# Nanobody variants against an SCP2 domain-containing protein

The target is an SCP2 domain-containing protein from Chloroflexota.

Target sequence: MPLTIAELMSKMPGAFLPEKATGVDAVVHFKFTGTEPGEWNATIREGKCEVAQGIPRKEPNMTLTADSADYIKIFTGELDGMKAFMEGKIKLGGDLNLAMKLMQMFKIR

Starting nanobody, numbered sequentially rather than by an antibody scheme: QLQLVESGGGLVQAGGSMRLSCAASRNTDNYLVGWHRQAPGKQRELVAKIFLDDTYYADSVKGRFTISRDNTKNTVYLQMNSLKVEDTAVYYCAAELNYFEPFYWGQGTQVTVSS

Folding the sequences together gives this model.
Amino acid sequence: MPLTIAELMSKMPGAFLPEKATGVDAVVHFKFTGTEPGEWNATIREGKCEVAQGIPRKEPNMTLTADSADYIKIFTGELDGMKAFMEGKIKLGGDLNLAMKLMQMFKIR
Amino acid sequence: QLQLVESGGGLVQAGGSMRLSCAASRNTDNYLVGWHRQAPGKQRELVAKIFLDDTYYADSVKGRFTISRDNTKNTVYLQMNSLKVEDTAVYYCAAELNYFEPFYWGQGTQVTVSS
Repeated sequence: MPLTIAELMSKMPGAFLPEKATGVDAVVHFKFTGTEPGEWNATIREGKCEVAQGIPRKEPNMTLTADSADYIKIFTGELDGMKAFMEGKIKLGGDLNLAMKLMQMFKIR
Repeated sequence: QLQLVESGGGLVQAGGSMRLSCAASRNTDNYLVGWHRQAPGKQRELVAKIFLDDTYYADSVKGRFTISRDNTKNTVYLQMNSLKVEDTAVYYCAAELNYFEPFYWGQGTQVTVSS
């Protein structure tokens, strides 16, 4: 069965690596296009990651816009995240240095 | 406000080499810096870009062009080898803070490759 965006987002807290997020306090806004369009948010604070559907309640530190299928491939390891960013498949707003750190805070499966 | 100044363009024979320089008015570690080019009658196209130690190249220049940076001089370079007539264009240095902010552009430098 193919992985959906909703399944992926529900798995993000379990994939989170608190040891890679020391001192991080961030709000991330996800905007997906393509076959599974939608908006999601993640809050990383005090070594914890919480994910919810919808626009974040606080001003996000970064925004990620991507085709839903491309994002799923990044999470599964089929597509390299840095390569996708440099090719423009992942469009990042806000703090690019934070975005690079966030890619290291989650297990790739 | 970030300012970019290109230099190093000129006339070169096909098969030759040339290095372009993009001097920035301040440190660009937080910027995605790249080279774009515009041939006569064509739209401006991305050639190469660099963020920290990561690089990207258009397929048309892979293996021939190399982008690099020297942060002690706030300068990004484009080394162009094995030049072809179709590489003839005005080359622009560009920097963006992120995808959604406006680009900062240099004035451009002409590169002409003769057969």

All structures and effects on binding here are computed predictions, not measurements.

## 1. I50W + Y99E

Could I50W + Y99E weaken the interaction with the target?

Yes, it is predicted to. The binder gains a bulky indole in CDR2 and trades an aromatic ring for a negative charge in CDR3. Neither the starting design nor this variant can be placed reliably on the target, so contacts cannot explain the decline. The starting design remains the parent, the best design so far.

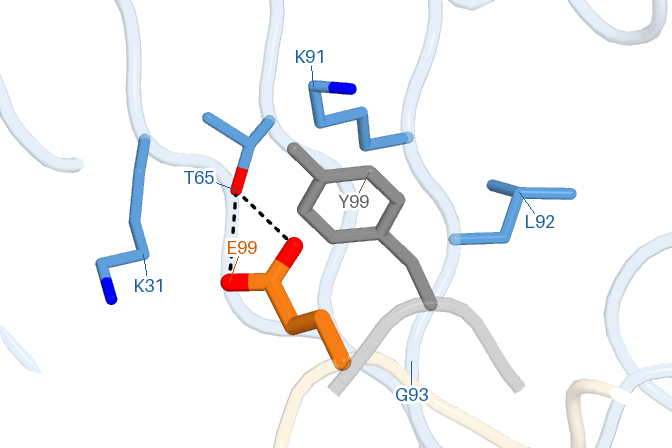
Y99E near target Lys91, Leu92 and Gly93, with the old side chain gray, the new one orange and target residues blue. Dashes in these pictures mark polar contacts in a single prediction; a bond that most other predictions lack is treated as absent in the text.

## 2. F51M + D54V

A colleague thinks F51M + D54V binds more poorly than the parent. Do the predictions agree?

Probably, though with some doubt. In CDR2, a flexible thioether replaces a ring and a branched hydrocarbon replaces an acid. There is still no dependable binding geometry from which to judge either mutation, and neither is kept.

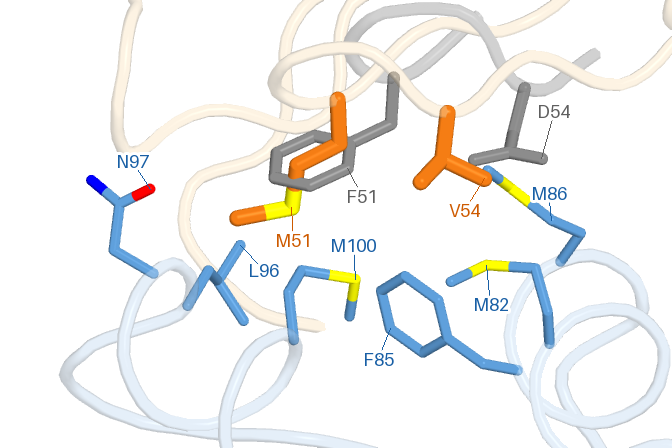
F51M + D54V with target Met82, Phe85, Met86 and Leu96.

## 3. Y99D

Would Y99D tighten or loosen the grip on the target?

It should tighten it greatly, according to the prediction. The binder now settles into a defined position, with Asp99 of CDR3 against target Lys91. Asp99 also hydrogen bonds to the backbone of target Leu92 through both its own backbone and its side chain. A short acid plausibly suits this strand, reaching the backbone while placing negative charge near a lysine. This variant becomes the parent.

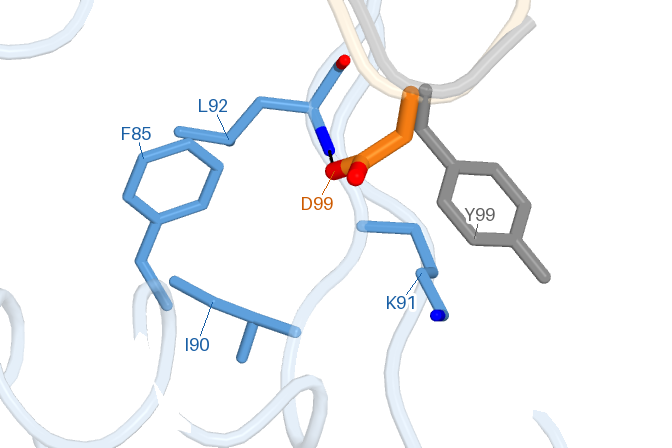
Y99D with target Phe85, Ile90, Lys91 and Leu92.

## 4. D54S + F100D

Is it fair to say that D54S + F100D outperforms the parent?

No, its computed binding is far weaker. Ser54 in CDR2 rests on target Met82 and Met86 just as aspartate does. In CDR3, however, Phe100 lies along target Lys91, Leu92 and Gly93, whereas aspartate only grazes the last two. Losing that aromatic cover is the likelier cause, and a new contact between binder Asn98 and target Gly94 does not make up the difference. The parent stays.

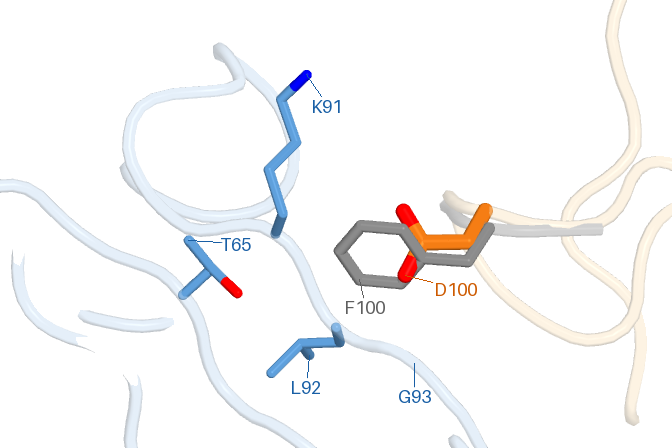
F100D with target Thr65, Lys91, Leu92 and Gly93.

## 5. L32F + F100V

With L32F + F100V, would the binder hold the target more firmly?

No, it is expected to hold far less firmly, and its position becomes uncertain. In the parent, Leu32 of CDR1 meets target Met86 and Phe100 covers the target strand. A ring may crowd the first site, or valine may be too short for the second, but the pair cannot separate these explanations. Both mutations are dropped.

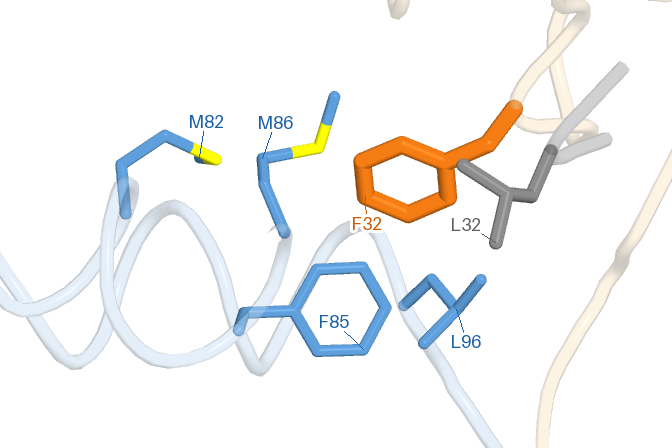
L32F with target Met82, Phe85, Met86 and Leu96.

## 6. D54A + E101S

Does D54A + E101S help, hurt or make no difference?

It helps predicted binding. Binder Ala54 keeps the contacts with target Met82 and Met86, perhaps more comfortably because no carboxylate must shed water beside these nonpolar side chains. Position 101 in CDR3 has no lasting contact as either glutamate or serine. Binder Leu32 also gains contacts with target Phe85 and Leu96. Neither mutation can be credited alone, and both enter the parent.

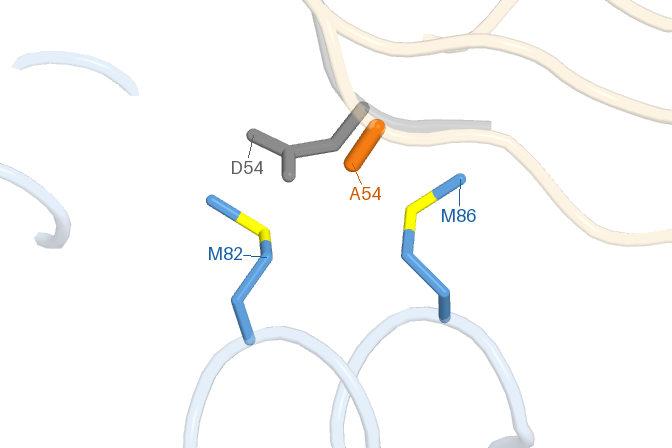
D54A with target Met82 and Met86.

## 7. K49E

Could K49E weaken the interaction?

Yes, the modelled loss is large. Lys49 in CDR2 leans on target Met86 and hydrogen bonds to its backbone. Glutamate is shorter and cannot donate that bond, which may explain why the variant has no well-defined placement. The parent keeps Lys49.

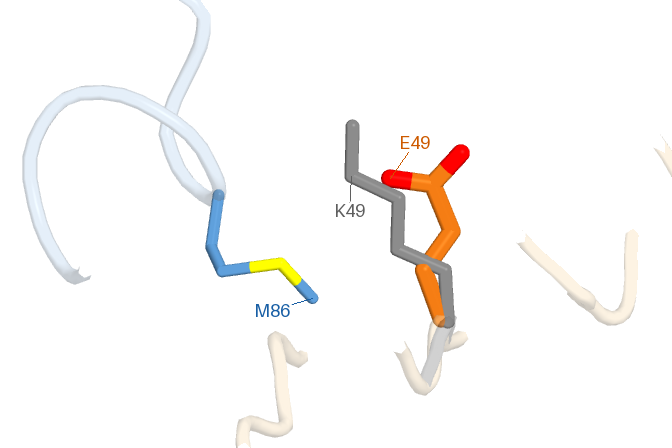
K49E beside target Met86, with the variant overlaid on the parent's pose.

## 8. F100E

Is it true, as a colleague suspects, that F100E binds more poorly than the parent?

Yes, that is the prediction. Binder Phe100 spans target Lys91, Leu92 and Gly93, but glutamate retains only Gly93. Glycine leaves a strand's backbone exposed, and a flat ring presumably covers that surface better than a flexible acid does. This single mutation supports the suspicion about Phe100 in variants 4 and 5, and it is not kept.

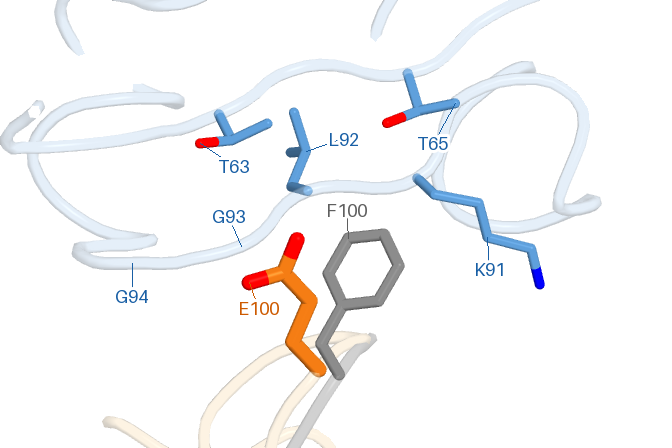
F100E with target Lys91, Leu92, Gly93 and Gly94.

## 9. L32I + D99E

Would L32I + D99E tighten or loosen the grip?

It is predicted to loosen it considerably. Binder Ile32 keeps target Phe85 and Leu96 but loses Met86. Binder Glu99 preserves aspartate's contacts with target Lys91 and Leu92 and adds Phe85. Elsewhere, binder Phe51 gains target Phe85, and binder Leu52 gains target Met100.

These contacts do not account for so large a loss. One possibility is that the longer glutamate makes the same hydrogen bonds only under strain. The parent is unchanged.

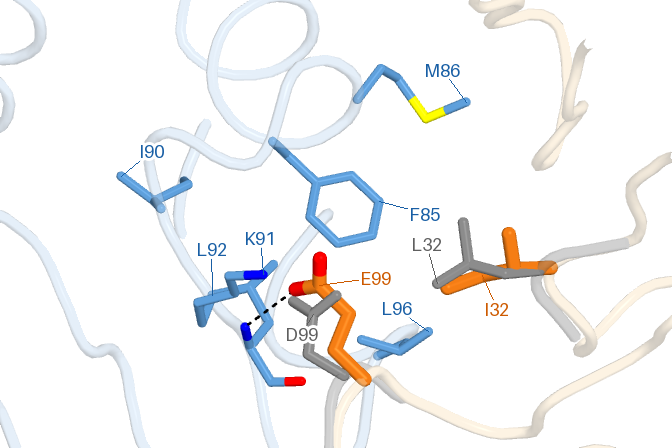
L32I + D99E with target Phe85, Met86, Lys91, Leu92 and Leu96.

## 10. L97F

Can L97F be said to outperform the parent?

No, computed binding is on a par. Leu97 in CDR3 only brushes target Gly94 and Leu96, while phenylalanine rests against target Asp95. A ring beside an acid probably offers little hydrophobic benefit, so the new contact need not add strength. The parent keeps leucine.

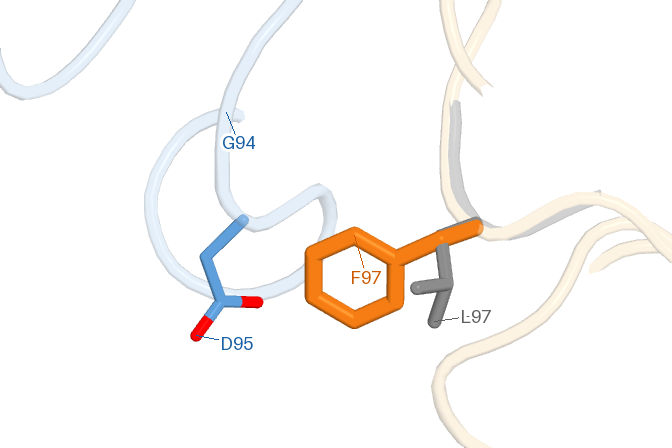
L97F with target Gly94 and Asp95.

## 11. L32I + E96Q

If the binder carried L32I + E96Q, would it hold on more firmly?

Yes, a firmer hold is predicted. Binder Ile32 again gives up target Met86 while keeping Phe85 and Leu96, and binder Phe51 again gains target Phe85. Position 96 in CDR3 makes no consistent contact before or after, so any benefit of removing its charge is presumably indirect.

Either mutation could supply the gain, and both join the parent. Because L32I is shared with variant 9, D99E now looks the likelier source of that loss.

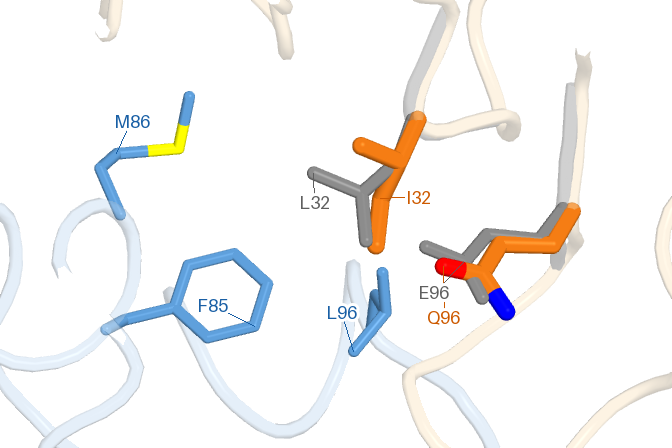
L32I + E96Q with target Phe85, Met86 and Leu96.

## 12. A54Y + T55S

How does A54Y + T55S rate: helpful, harmful or neutral?

It is neutral in the predictions. Binder Tyr54 meets target Met82 and Met86, as alanine does, and its CDR2 neighbor at position 55 skims target Met86 as either threonine or serine. Position 54 seems to have room for a large side chain without rewarding it. Neither mutation is carried forward.

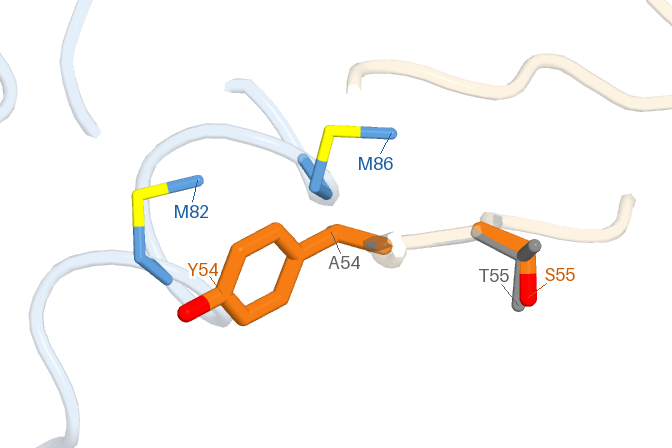
A54Y + T55S with target Met82 and Met86.

## 13. L97P + S101A

Could L97P + S101A weaken the interaction?

That is unlikely, as modelled binding stays similar. Binder Pro97 lightly touches target Gly94 and Leu96, where leucine grazes only the latter, and position 101 still has no stable partner. Binder Phe51 gains target Met82, while Asn30 in CDR1 loses its hydrogen bond to target Asn97. These shifts may cancel, or both may be minor. The parent stays.

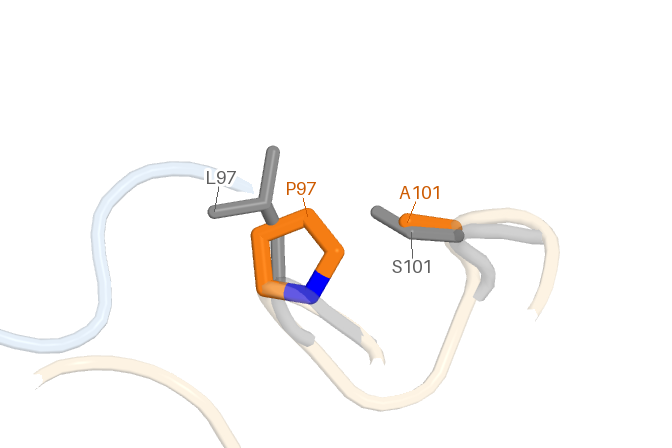
L97P + S101A, with no target residue near enough to be drawn.

## 14. N98M

A colleague expects N98M to bind more poorly than the parent. Is that so?

Yes, far more poorly by prediction. Asn98 in CDR3 sits against target Gly93 and Leu96 and hydrogen bonds to the backbone of Gly94. Methionine touches target Leu92 and Leu96 but lacks the amide for that bond.

Although binder Phe51 gains target Met82, binder Asn30 loses its bond to target Asn97, and binder Ile32 loses target Leu96. This suggests that the small amide also helps seat CDR1. Asn98 is retained.

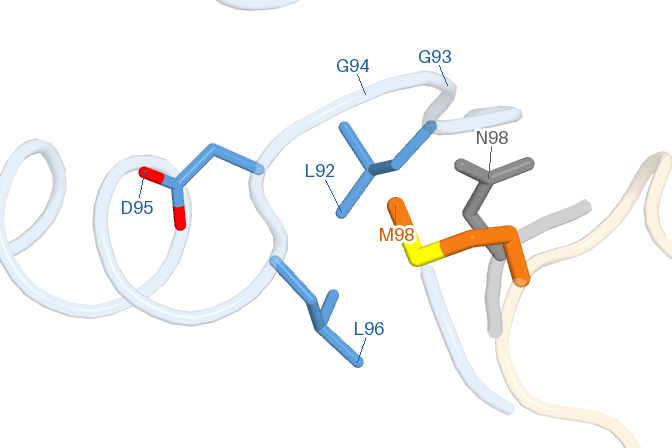
N98M with target Leu92, Gly93, Gly94 and Leu96.

## 15. Y56N + D99L

Would Y56N + D99L make the grip tighter or looser?

The expected grip is much looser, with no reliable placement. In the parent, Tyr56 of CDR2 lies against target Met86 and Glu87, while Asp99 bonds to target Leu92. Asparagine offers less packing surface than tyrosine, and a leucine side chain cannot hydrogen bond. Either loss could be responsible, and both mutations are dropped.

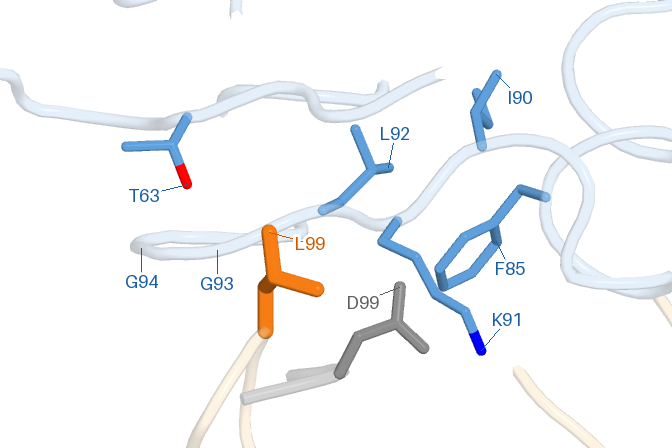
D99L near target Phe85, Lys91 and Leu92, with the variant overlaid on the parent's pose.

## 16. I50V

Is it accurate to say that I50V outperforms the parent?

No, the two are predicted to bind comparably. Position 50 in CDR2 makes only glancing contact with target Met86 as either isoleucine or valine, so trimming one carbon apparently changes little. The parent keeps isoleucine.

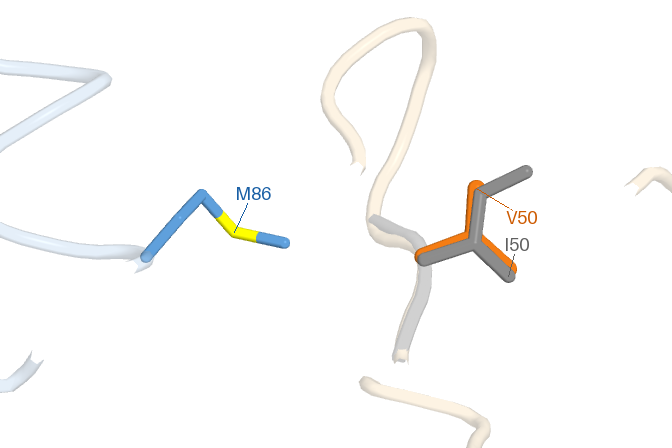
I50V beside target Met86.

## 17. F51S + Y56R

Given F51S + Y56R, would the binder hold the target more firmly?

No, the computed hold is far weaker, and the binding geometry becomes uncertain. Binder Phe51 nestles among target Phe85, Met86, Leu96 and Met100, a nonpolar patch that serine is probably too small and polar to fill. Binder Tyr56 rests on target Met86 and Glu87. Arginine might in principle pair with that glutamate, but no rescue is evident. The two effects cannot be separated, and the parent stays.

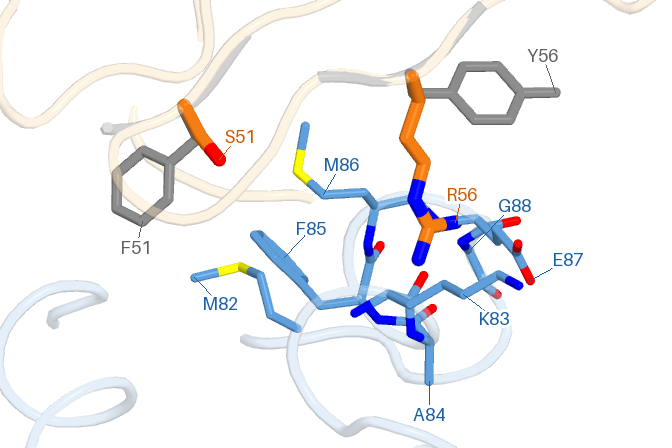
F51S + Y56R near target Phe85, Met86 and Glu87, with the variant overlaid on the parent's pose.

## What this target wants from a binder

The best design overall is variant 11, which carries L32I + D54A + E96Q + Y99D + E101S. It is predicted to bind far better than the start, with a confidently modelled interface.

Final sequence: QLQLVESGGGLVQAGGSMRLSCAASRNTDNYIVGWHRQAPGKQRELVAKIFLDATYYADSVKGRFTISRDNTKNTVYLQMNSLKVEDTAVYYCAAQLNDFSPFYWGQGTQVTVSS

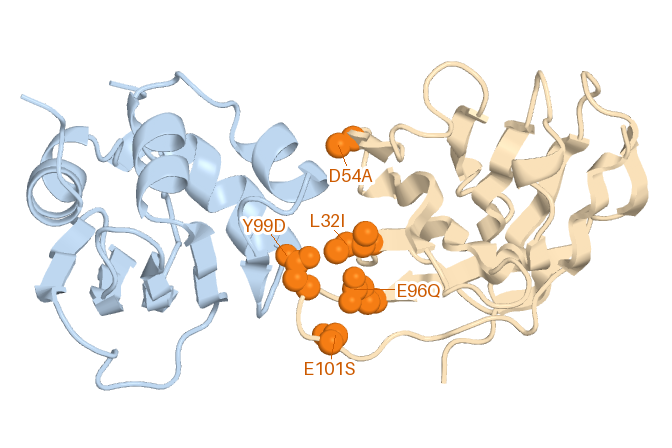
The final complex, with the target pale blue, the binder pale orange and side chains that differ from the start as orange spheres.

Along the target's strand and loop from Lys91 to Gly94, the predictions favor a closely fitted CDR3: a small amide at 98 and a short acid at 99 to hydrogen bond with the target backbone, then an aromatic ring at 100 to cover it. Single mutations support all three choices.

On the target's helical surface, formed by Met82, Phe85, Met86, Leu96 and Met100, they favor nonpolar packing. The binder supplies an aliphatic side chain at 32, rings at 51 and 56, and an uncharged residue at 54, where alanine suffices. These preferences are less certain because they rest on paired mutations. Binder Lys49 adds a hydrogen bond to the backbone of target Met86, and binder Asn30 adds one to target Asn97.

Binder positions 50, 55, 97 and 101 appear more forgiving. The predictions argue against reversing the charge at 49, placing methionine at 98 or removing the ring at 100, and more tentatively against lengthening Asp99 or giving up the rings at 51 and 56. Extra contacts alone do not ensure stronger predicted binding.